Reshaping a minibinder against an Oryzihumus protein

A tryptophan lies on a strand of the target, offering its broad ring among mostly charged neighbours. The target is a polyketide cyclase/dehydrase/lipid transport protein from Oryzihumus, and its partner here is a helical minibinder of 64 residues. All structures and binding effects below are computed estimates that experiments would have to confirm.

Target sequence: MLLTDIPLLRSAVRACPVDIVDETYIHVPPEALSALVADSANHRQWWPHLSLHTTRDRGVKGQRWAVVGRITGTMEIWLEPFRDGVILHHYVRGHATGWRRRSEAARHTLRWKRVVTRLKDSLEGRAL

Starting binder: MLEELKEELREMVASRNGIPASELFEIINEKFDEFAKRNGISEDSIRSDLSRFKYDILKNDDFD

Predicted structure:
């Protein structure tokens, strides 16, 4: 099986675990976010190297996906009501393979921080 | 000590008496905040543990 094929394929099959937890407070009602989070066009812009398949649509509470690509596993956005806004949670659990597998979790987190910061700025007003 | 807080909060969730899910999460948020302050733990450090704990609660009990 996998071990009998290993000598030449070990580096190609090696995987690093991914376990990302992130949260961002956005001062808007959950309804302002839920449609954006569910929109597949946004998914392609936010995560161009991942293919997402919705496993649960929770409406205003968020979305759960199976993901394949630079990271393979599960991904979620959960919209937790908090005070007069939302805590937007982002969870990714799975593994990464390939040349950048050891840094893929960090790269995903940095990309997400850029994405969600732009989203926050847009939704809370056009701060210039 | 953090694991002890988690067990206490799990028991609170299991024994809830019609308390709305949003109110339970507010209590959980408050208790983690208190724990972090009491133990001098950074907000960023405890926030990841808090977020993971809330996710476990959410998935297991399928809160609305």
């Amino acid at each position: 099986m996998l071990l009998t094929d290993i000598p030449l394929l070990r580096s190609a099959v090696r995987a690093c675990p991914v376990d990302i937890v992130d949260e961002t407070y956005i001062h808007v009602p959950p309804e302002a976010l839920s449609a954006l989070v569910a929109d597949s066009a946004n998914h392609r812009q936010w995560w161009p190297h991942l293919s997402l398949h919705t496993t649960r649509d929770r409406g205003v509470k968020g979305q759960r996906w199976a993901v394949v690509g630079r990271i393979t596993g599960t991904m979620e956005i959960w919209l937790e009501p908090f005070r007069d806004g939302v805590i937007l949670h982002h969870y990714v659990r799975g593994h990464a393979t390939g040349w950048r597998r050891r840094s893929e979790a960090a790269r995903h987190t940095l990309r997400w921080k850029r994405v969600v910061t732009r989203l926050k700025d847009s939704l809370e007003g056009r701060a210039l | 000590m953090l694991e002890e807080l988690k067990e206490e909060l799990r028991e609170m969730v299991a024994s809830r008496n019609g308390i709305p899910a949003s109110e339970l999460f507010e209590i959980i948020n408050e208790k983690f905040d208190e724990f972090a302050k009491r133990n001098g733990i950074s907000e960023d450090s405890i926030r990841s543990d808090l977020s993971r704990f809330k996710y476990d609660i959410l998935k297991n009990d399928d809160f609305d």

The tryptophan is target W78, and binder F25, K54 and L58 all rest against it. Binder Y55 lies on target Y91, while the binder's tail reaches a basic patch formed by target R56, R58 and K61. Each round mutates the best design so far, called the incumbent, and the mutations are kept only if the variant outperforms it.

Round 1 makes Y55F, taking the hydroxyl off the ring that lies on target Y91. Set against the incumbent, the variant is predicted to be inferior in binding. It has no reliable placement on the target, so contacts cannot explain why so small a change matters.

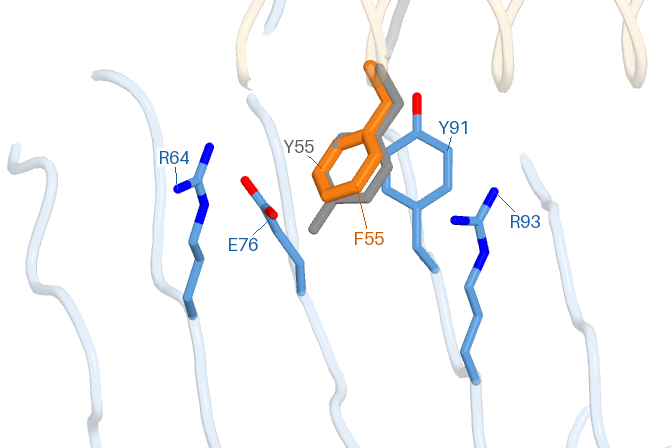
Y55F is shown with target R64, E76, Y91 and R93, the old side chain in gray, the new in orange and target residues in blue. Here and below, any dashes link polar atoms that lie close in one sampled model; some don't hold up in repeat predictions, and the text doesn't count them.

Round 2 tries D56L, at an aspartate that only grazes target R93. Swap in leucine and the design is expected to bind much like the incumbent, which stays. The binder shifts on the target and the leucine finds no lasting partner, suggesting that its hydrophobic surface goes unused.

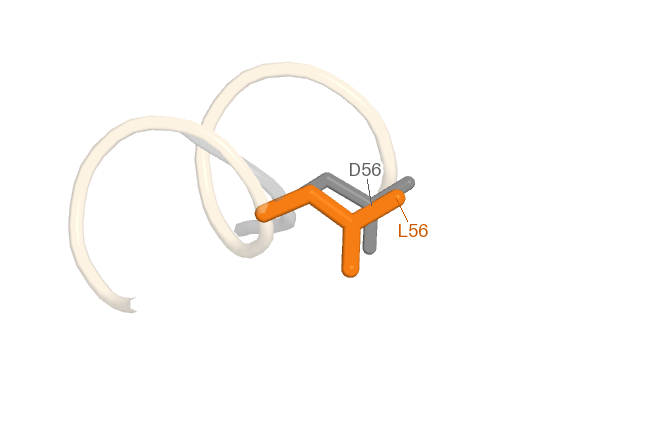
D56L is shown, with no target residue near enough to draw.

Round 3 makes K59F, replacing a lysine on the third helix that brushes target R64. According to the structural model, the mutation increases binding, and it joins the incumbent. The phenylalanine packs against that same arginine. The likely gain is twofold: a positive charge leaves a basic neighbourhood, and a flat ring arrives that can lie along an arginine side chain.

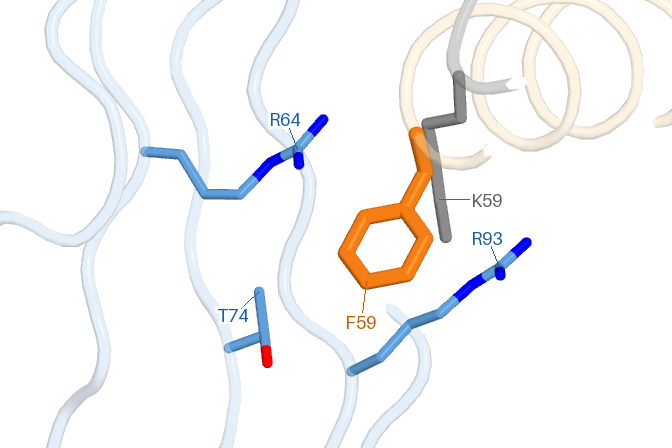
K59F is shown with target R64, T74 and R93.

Round 4 combines R47Y/F59Y. Binder R47 makes glancing contact with target E23, and binder F59 leans on target R64. Carrying both tyrosines, the binder is predicted to attach far less firmly. No dependable pose emerges, and this round alone cannot divide the blame.

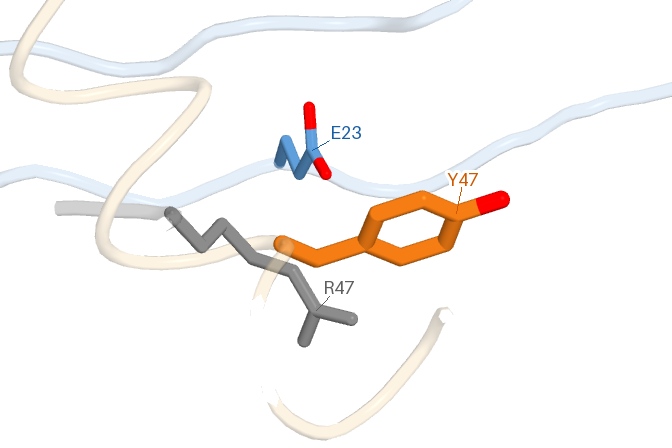
R47Y is shown with target E23.

Round 5 tests S22D, at a second-helix serine with no stable target contact. Compared with the incumbent, its computed binding is superior, and the mutation is kept. The aspartate sits against target P81, and binder S51 gains a hydrogen bond to target Y91. Nearby target K61 may favor a negative charge, although no salt bridge appears at this stage.

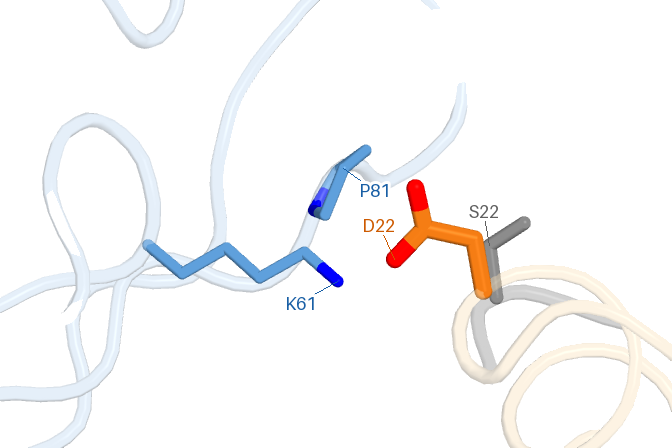
S22D is shown with target K61 and P81.

Round 6 makes Y55L, where the tyrosine now contacts target E76, Y91 and R93. With leucine swapped in, the design ends up a weaker binder in the prediction. The leucine touches target V21, W78, H89 and Y91, but binder S51 loses its hydrogen bonding to target Y91. The rearrangement may cost more than the new packing returns.

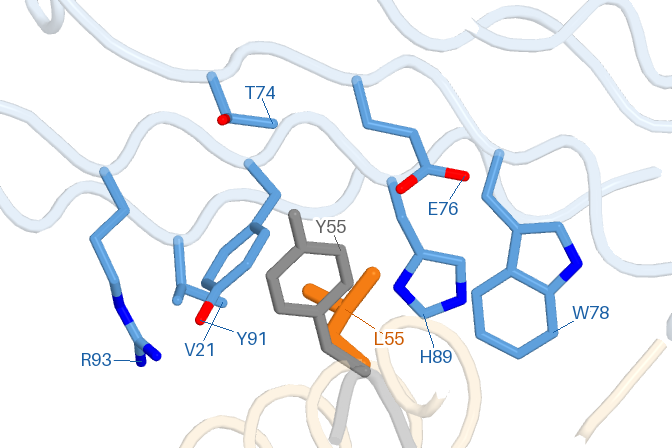
Y55L is shown with target residues including V21, W78, H89 and Y91.

Round 7 pairs F25Y/F59E, altering the rings that meet target W78 and R64, respectively. The model indicates that the pair decreases binding. Binder Y25 stays on the tryptophan and binder E59 forms a salt bridge with target R93, but binder D22 leaves target P81. A new salt bridge seems not to repay the lost packing, though neither mutation is tested alone.

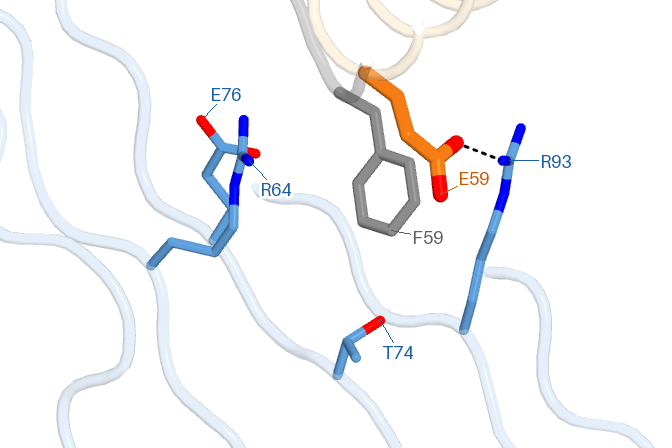
F59E is shown with target R64, T74, E76 and R93.

Round 8 introduces P20D/D49N/L58M/N60D. Of the old residues, only L58 engages the target steadily, contacting target R58 and W78 and making a backbone hydrogen bond to that arginine. With these mutations, the binder is expected to attach more firmly, and all are carried forward. Binder D20 forms a salt bridge with target K61, while binder M58 spans target W78 and Y91 and makes a backbone hydrogen bond to target R64. Binder Y55 also gains hydrogen bonds to target D19 and R93, whereas binder N49 and D60 find no partners. Charge pairing and a flexible methionine that fits against both rings are plausible causes, but neither is isolated.

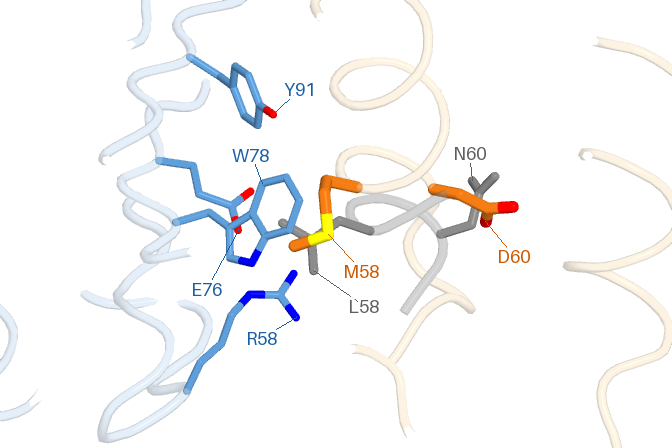
L58M and N60D are shown with target R58, E76, W78 and Y91.

Round 9 makes M1D/D61Y. Binder M1 has no lasting contact, while binder D61 has a salt bridge to target R64 and a backbone hydrogen bond to target R56. Set against the incumbent, the variant shows superior predicted binding and takes its place. Neither new residue holds the target, but binder D62 gains a salt bridge to target R56, and binder F63 a backbone hydrogen bond to target R58. The benefit may be indirect, through a resettled tail.

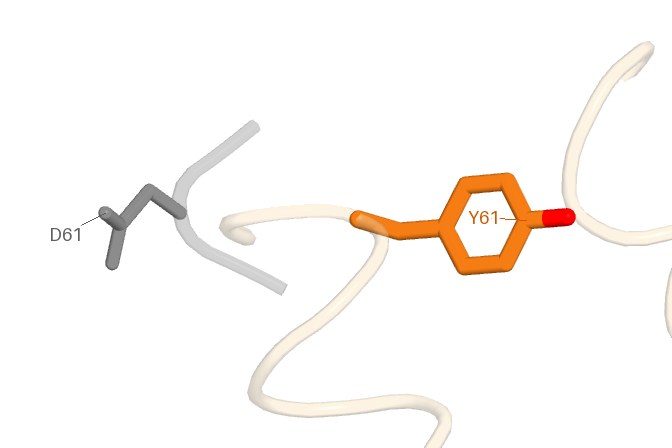
D61Y is shown, with no target residue near enough to draw.

Round 10 tries D22Y/K54S. Binder D22 now pairs with target K61 and touches target P81, while binder K54 lies across target W78 and pairs with target E80. Swap in both and the result is a much weaker predicted binder, with no trustworthy pose. Neither replacement can form a salt bridge, and serine is probably too short to cover the tryptophan, so either could be responsible.

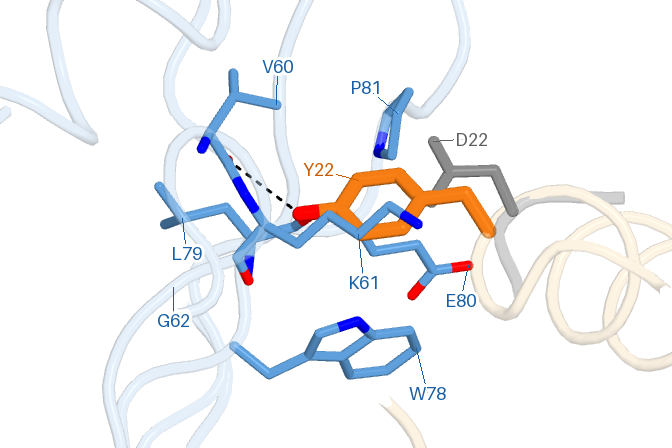
D22Y is shown with target residues including K61, W78, E80 and P81.

Round 11 takes F59Y alone, at a ring now nestled against target T74, Y91 and R93. According to the model, the added hydroxyl sharply decreases binding. The tyrosine keeps no steady contact, and the salt bridge from binder D20 to target K61 disappears too. This spot seems to lack either the room or a partner for a polar tip. The same mutation could account for round 4, though that was an earlier incumbent.

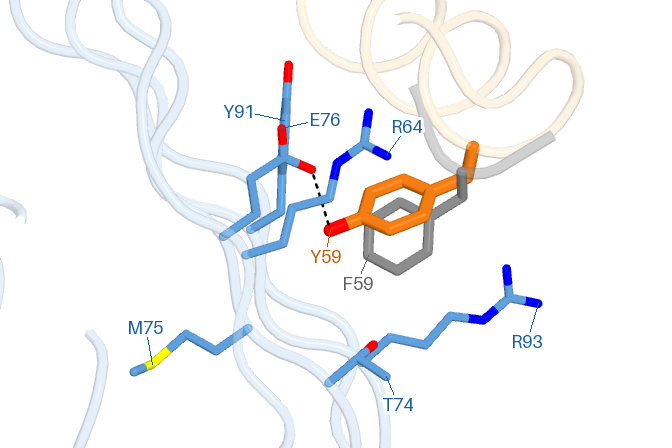
F59Y is shown with target residues including T74, Y91 and R93.

Round 12 combines R52W/K54R. Binder R52 forms a salt bridge with target D19, and binder K54 contacts target W78 and E80. Carrying the pair, the binder is predicted to hold on far less firmly. Yet binder W52 packs against target D19, I20 and V21, and binder R54 keeps the lysine's partners while adding a salt bridge to target E23. The lost pairing with target D19 may matter, but the contacts do not readily explain so large a drop.

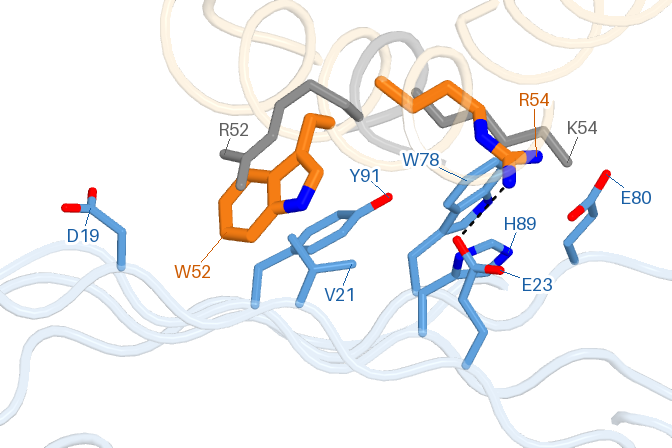
R52W and K54R are shown with target residues including D19, V21, E23, W78 and E80.

Round 13 introduces D20E/D22E/Y55V/M58R. Both aspartates pair with target K61, the tyrosine covers target D19, V21, Y91 and R93, and the methionine lies on target W78 and Y91. Beside the incumbent, the variant's computed binding is far inferior. Binder E22 keeps its salt bridge, binder E20 does not, and the valine touches only target Y91. The binder's new arginine pairs with target E76 but sits close to target R56, R58 and R64, making charge repulsion one likely contributor.

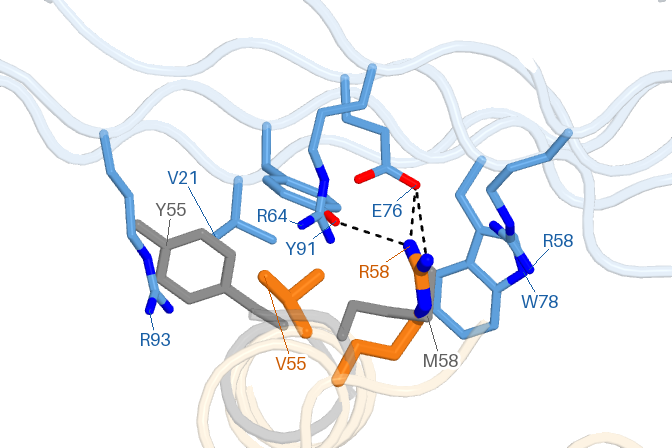
Y55V and M58R are shown with target residues including R58, R64, E76, W78 and Y91.

Round 14 isolates Y55V, replacing that same broadly packed ring, which also hydrogen bonds to target D19 and R93. Swap in valine and the design is predicted to bind about as well as the incumbent, so the tyrosine stays. Valine contacts target V21 and Y91, and new packing by binder R47 and K54 may offset what is lost. The tyrosine's hydrogen bonds thus look dispensable in this background, and the drop in round 13 probably involves the other mutations.

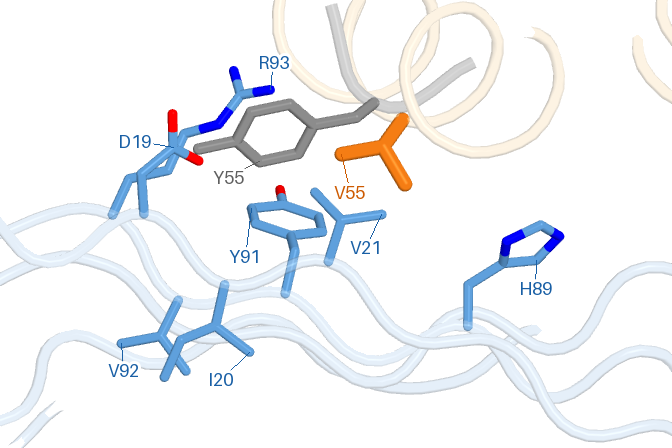
Y55V is shown with target residues including D19, V21, Y91 and R93.

Round 15 makes S51E/D62W. Binder S51 hydrogen bonds to target E23, and binder D62 forms salt bridges with target R56 and R64. In the model, the pair greatly decreases binding and leaves the pose uncertain. Plausibly the glutamate is repelled by its acidic neighbour, or the tail misses its negative charge, or both.

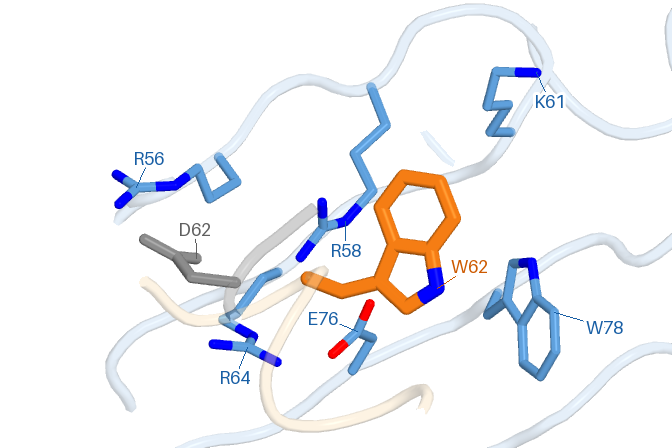
D62W is shown with target residues including R56, R58, K61 and R64.

Round 16 tests D22S/S48K/K54R/M58I. Binder S48 has no stable partner, binder D22 meets target K61 and P81, and binder K54 and M58 both rest on target W78. Bearing this set, the binder is expected to attach much less firmly. It cannot be placed with confidence, so the lost acid and the stiffer, branched isoleucine are only suspects.

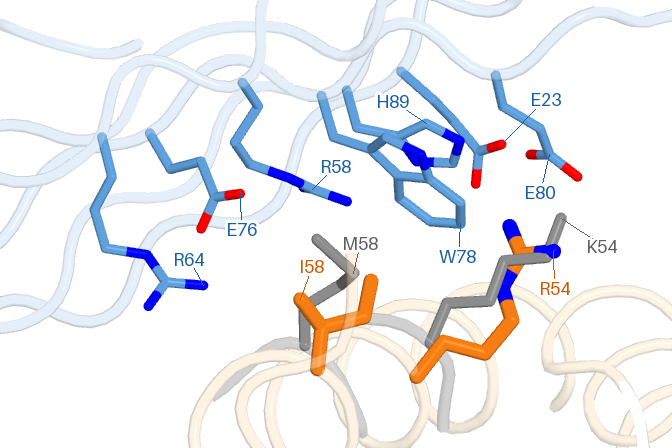
K54R and M58I are shown with target residues including E23, R64, W78 and E80.

Round 17 pairs M58Y/D64E. The methionine spans target W78 and Y91, while the terminal aspartate skims target R56, R58 and K61. Weighed against the incumbent, the variant is far inferior in predicted binding. The tyrosine touches both rings and hydrogen bonds to target R58 and E76, and the glutamate remains peripheral. However, binder D20 loses target K61, and binder Y55 no longer packs against target D19. The bulkier residue may win local contacts at the expense of the overall fit.

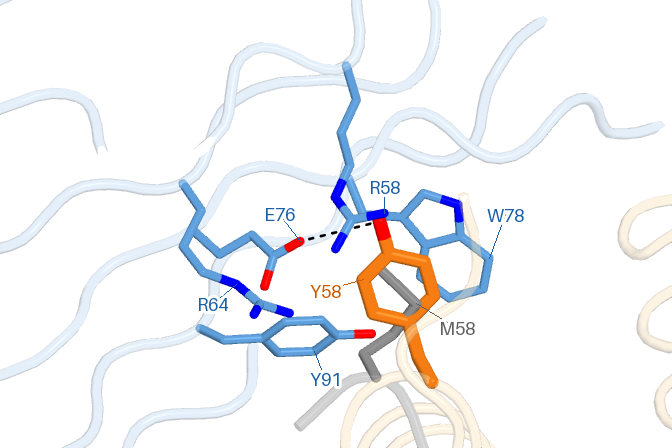
M58Y is shown with target R58, R64, E76, W78 and Y91.

Round 18 makes N29M/F59W. Binder N29 hydrogen bonds to target E80, and binder F59 sits against target T74, Y91 and R93. Swap these in and the modelled design ends up a far weaker binder, lacking a credible pose. Methionine cannot donate the asparagine's hydrogen bond and tryptophan may be too large, but the two effects cannot be separated.

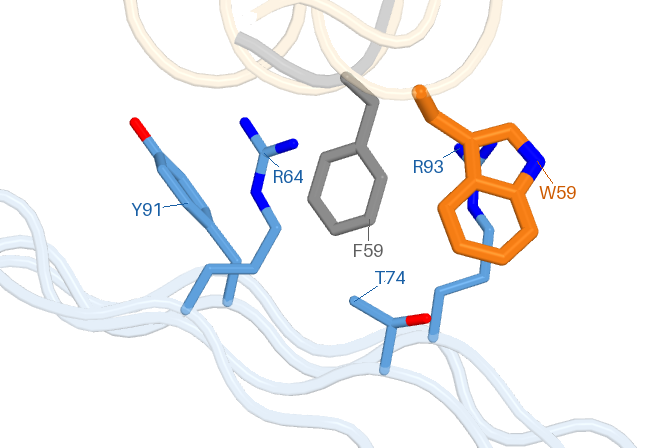
F59W is shown with target R64, T74, Y91 and R93.

Round 19 introduces R52W/K54Y/F59D/F63R. Binder R52 and K54 pair with target D19 and E80, respectively, binder F59 packs around target Y91, and binder F63 makes a backbone hydrogen bond to target R58. According to the model, the set severely decreases binding, and no reliable complex results. Removing salt bridges and a packed ring while adding positive charge near the basic patch probably disrupts too much at once.

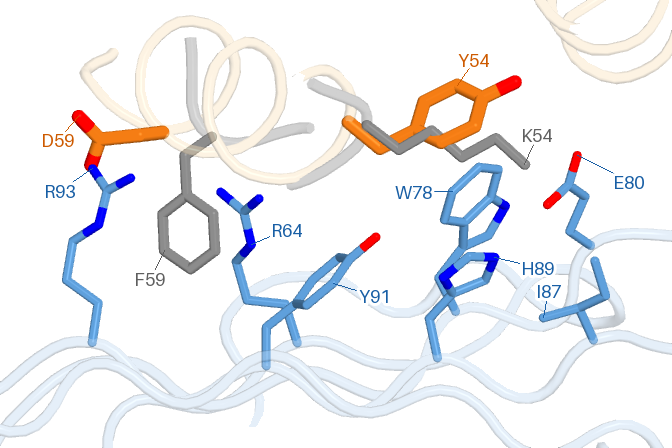
K54Y and F59D are shown with target residues including W78, E80, Y91 and R93.

The best design overall is the incumbent from round 9. It carries M1D/P20D/S22D/D49N/L58M/K59F/N60D/D61Y, has a confidently modelled interface, and is predicted to bind far better than the starting design.

Final binder: DLEELKEELREMVASRNGIDADELFEIINEKFDEFAKRNGISEDSIRSNLSRFKYDIMFDYDFD

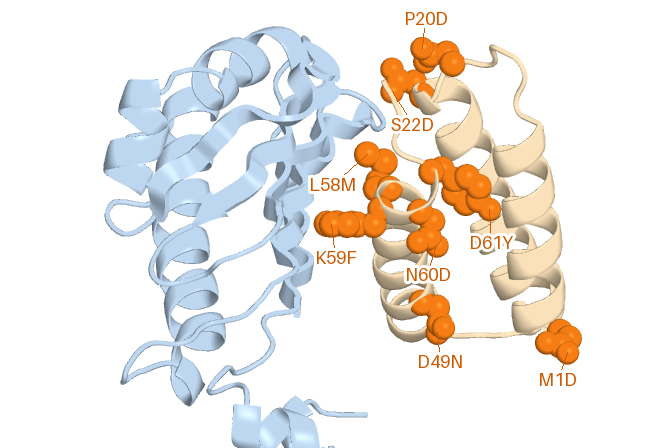
The final complex is shown with the target in pale blue, the binder in pale orange and side chains that differ from the start as orange spheres.

For this target, the predictions favor a nonpolar centre with matched charges around it. Binder F25, K54 and M58 cover target W78, and binder Y55, M58 and F59 cover target Y91. The clearest preference is for phenylalanine at binder position 59, where it beats both lysine and tyrosine. Flexible methionine appears to suit position 58, though it is tested only in combinations. Position 55 follows no simple rule: tyrosine beats phenylalanine and leucine, yet valine matches it in a later design.

Around that centre, the predictions favor aspartates at binder positions 20 and 22 for target K61, and at 62 for target R56 and R64. Basic binder R52 and K54 answer target D19 and E80, while the small polar binder residues N29 and S51 hydrogen bond to target E80 and E23. Of these, only position 22 is tested by a single mutation. The predictions argue against a polar or larger side chain at binder position 59, bulk or positive charge at 58, and trading established salt bridges for aromatic rings, even when the variant appears to touch more of the target.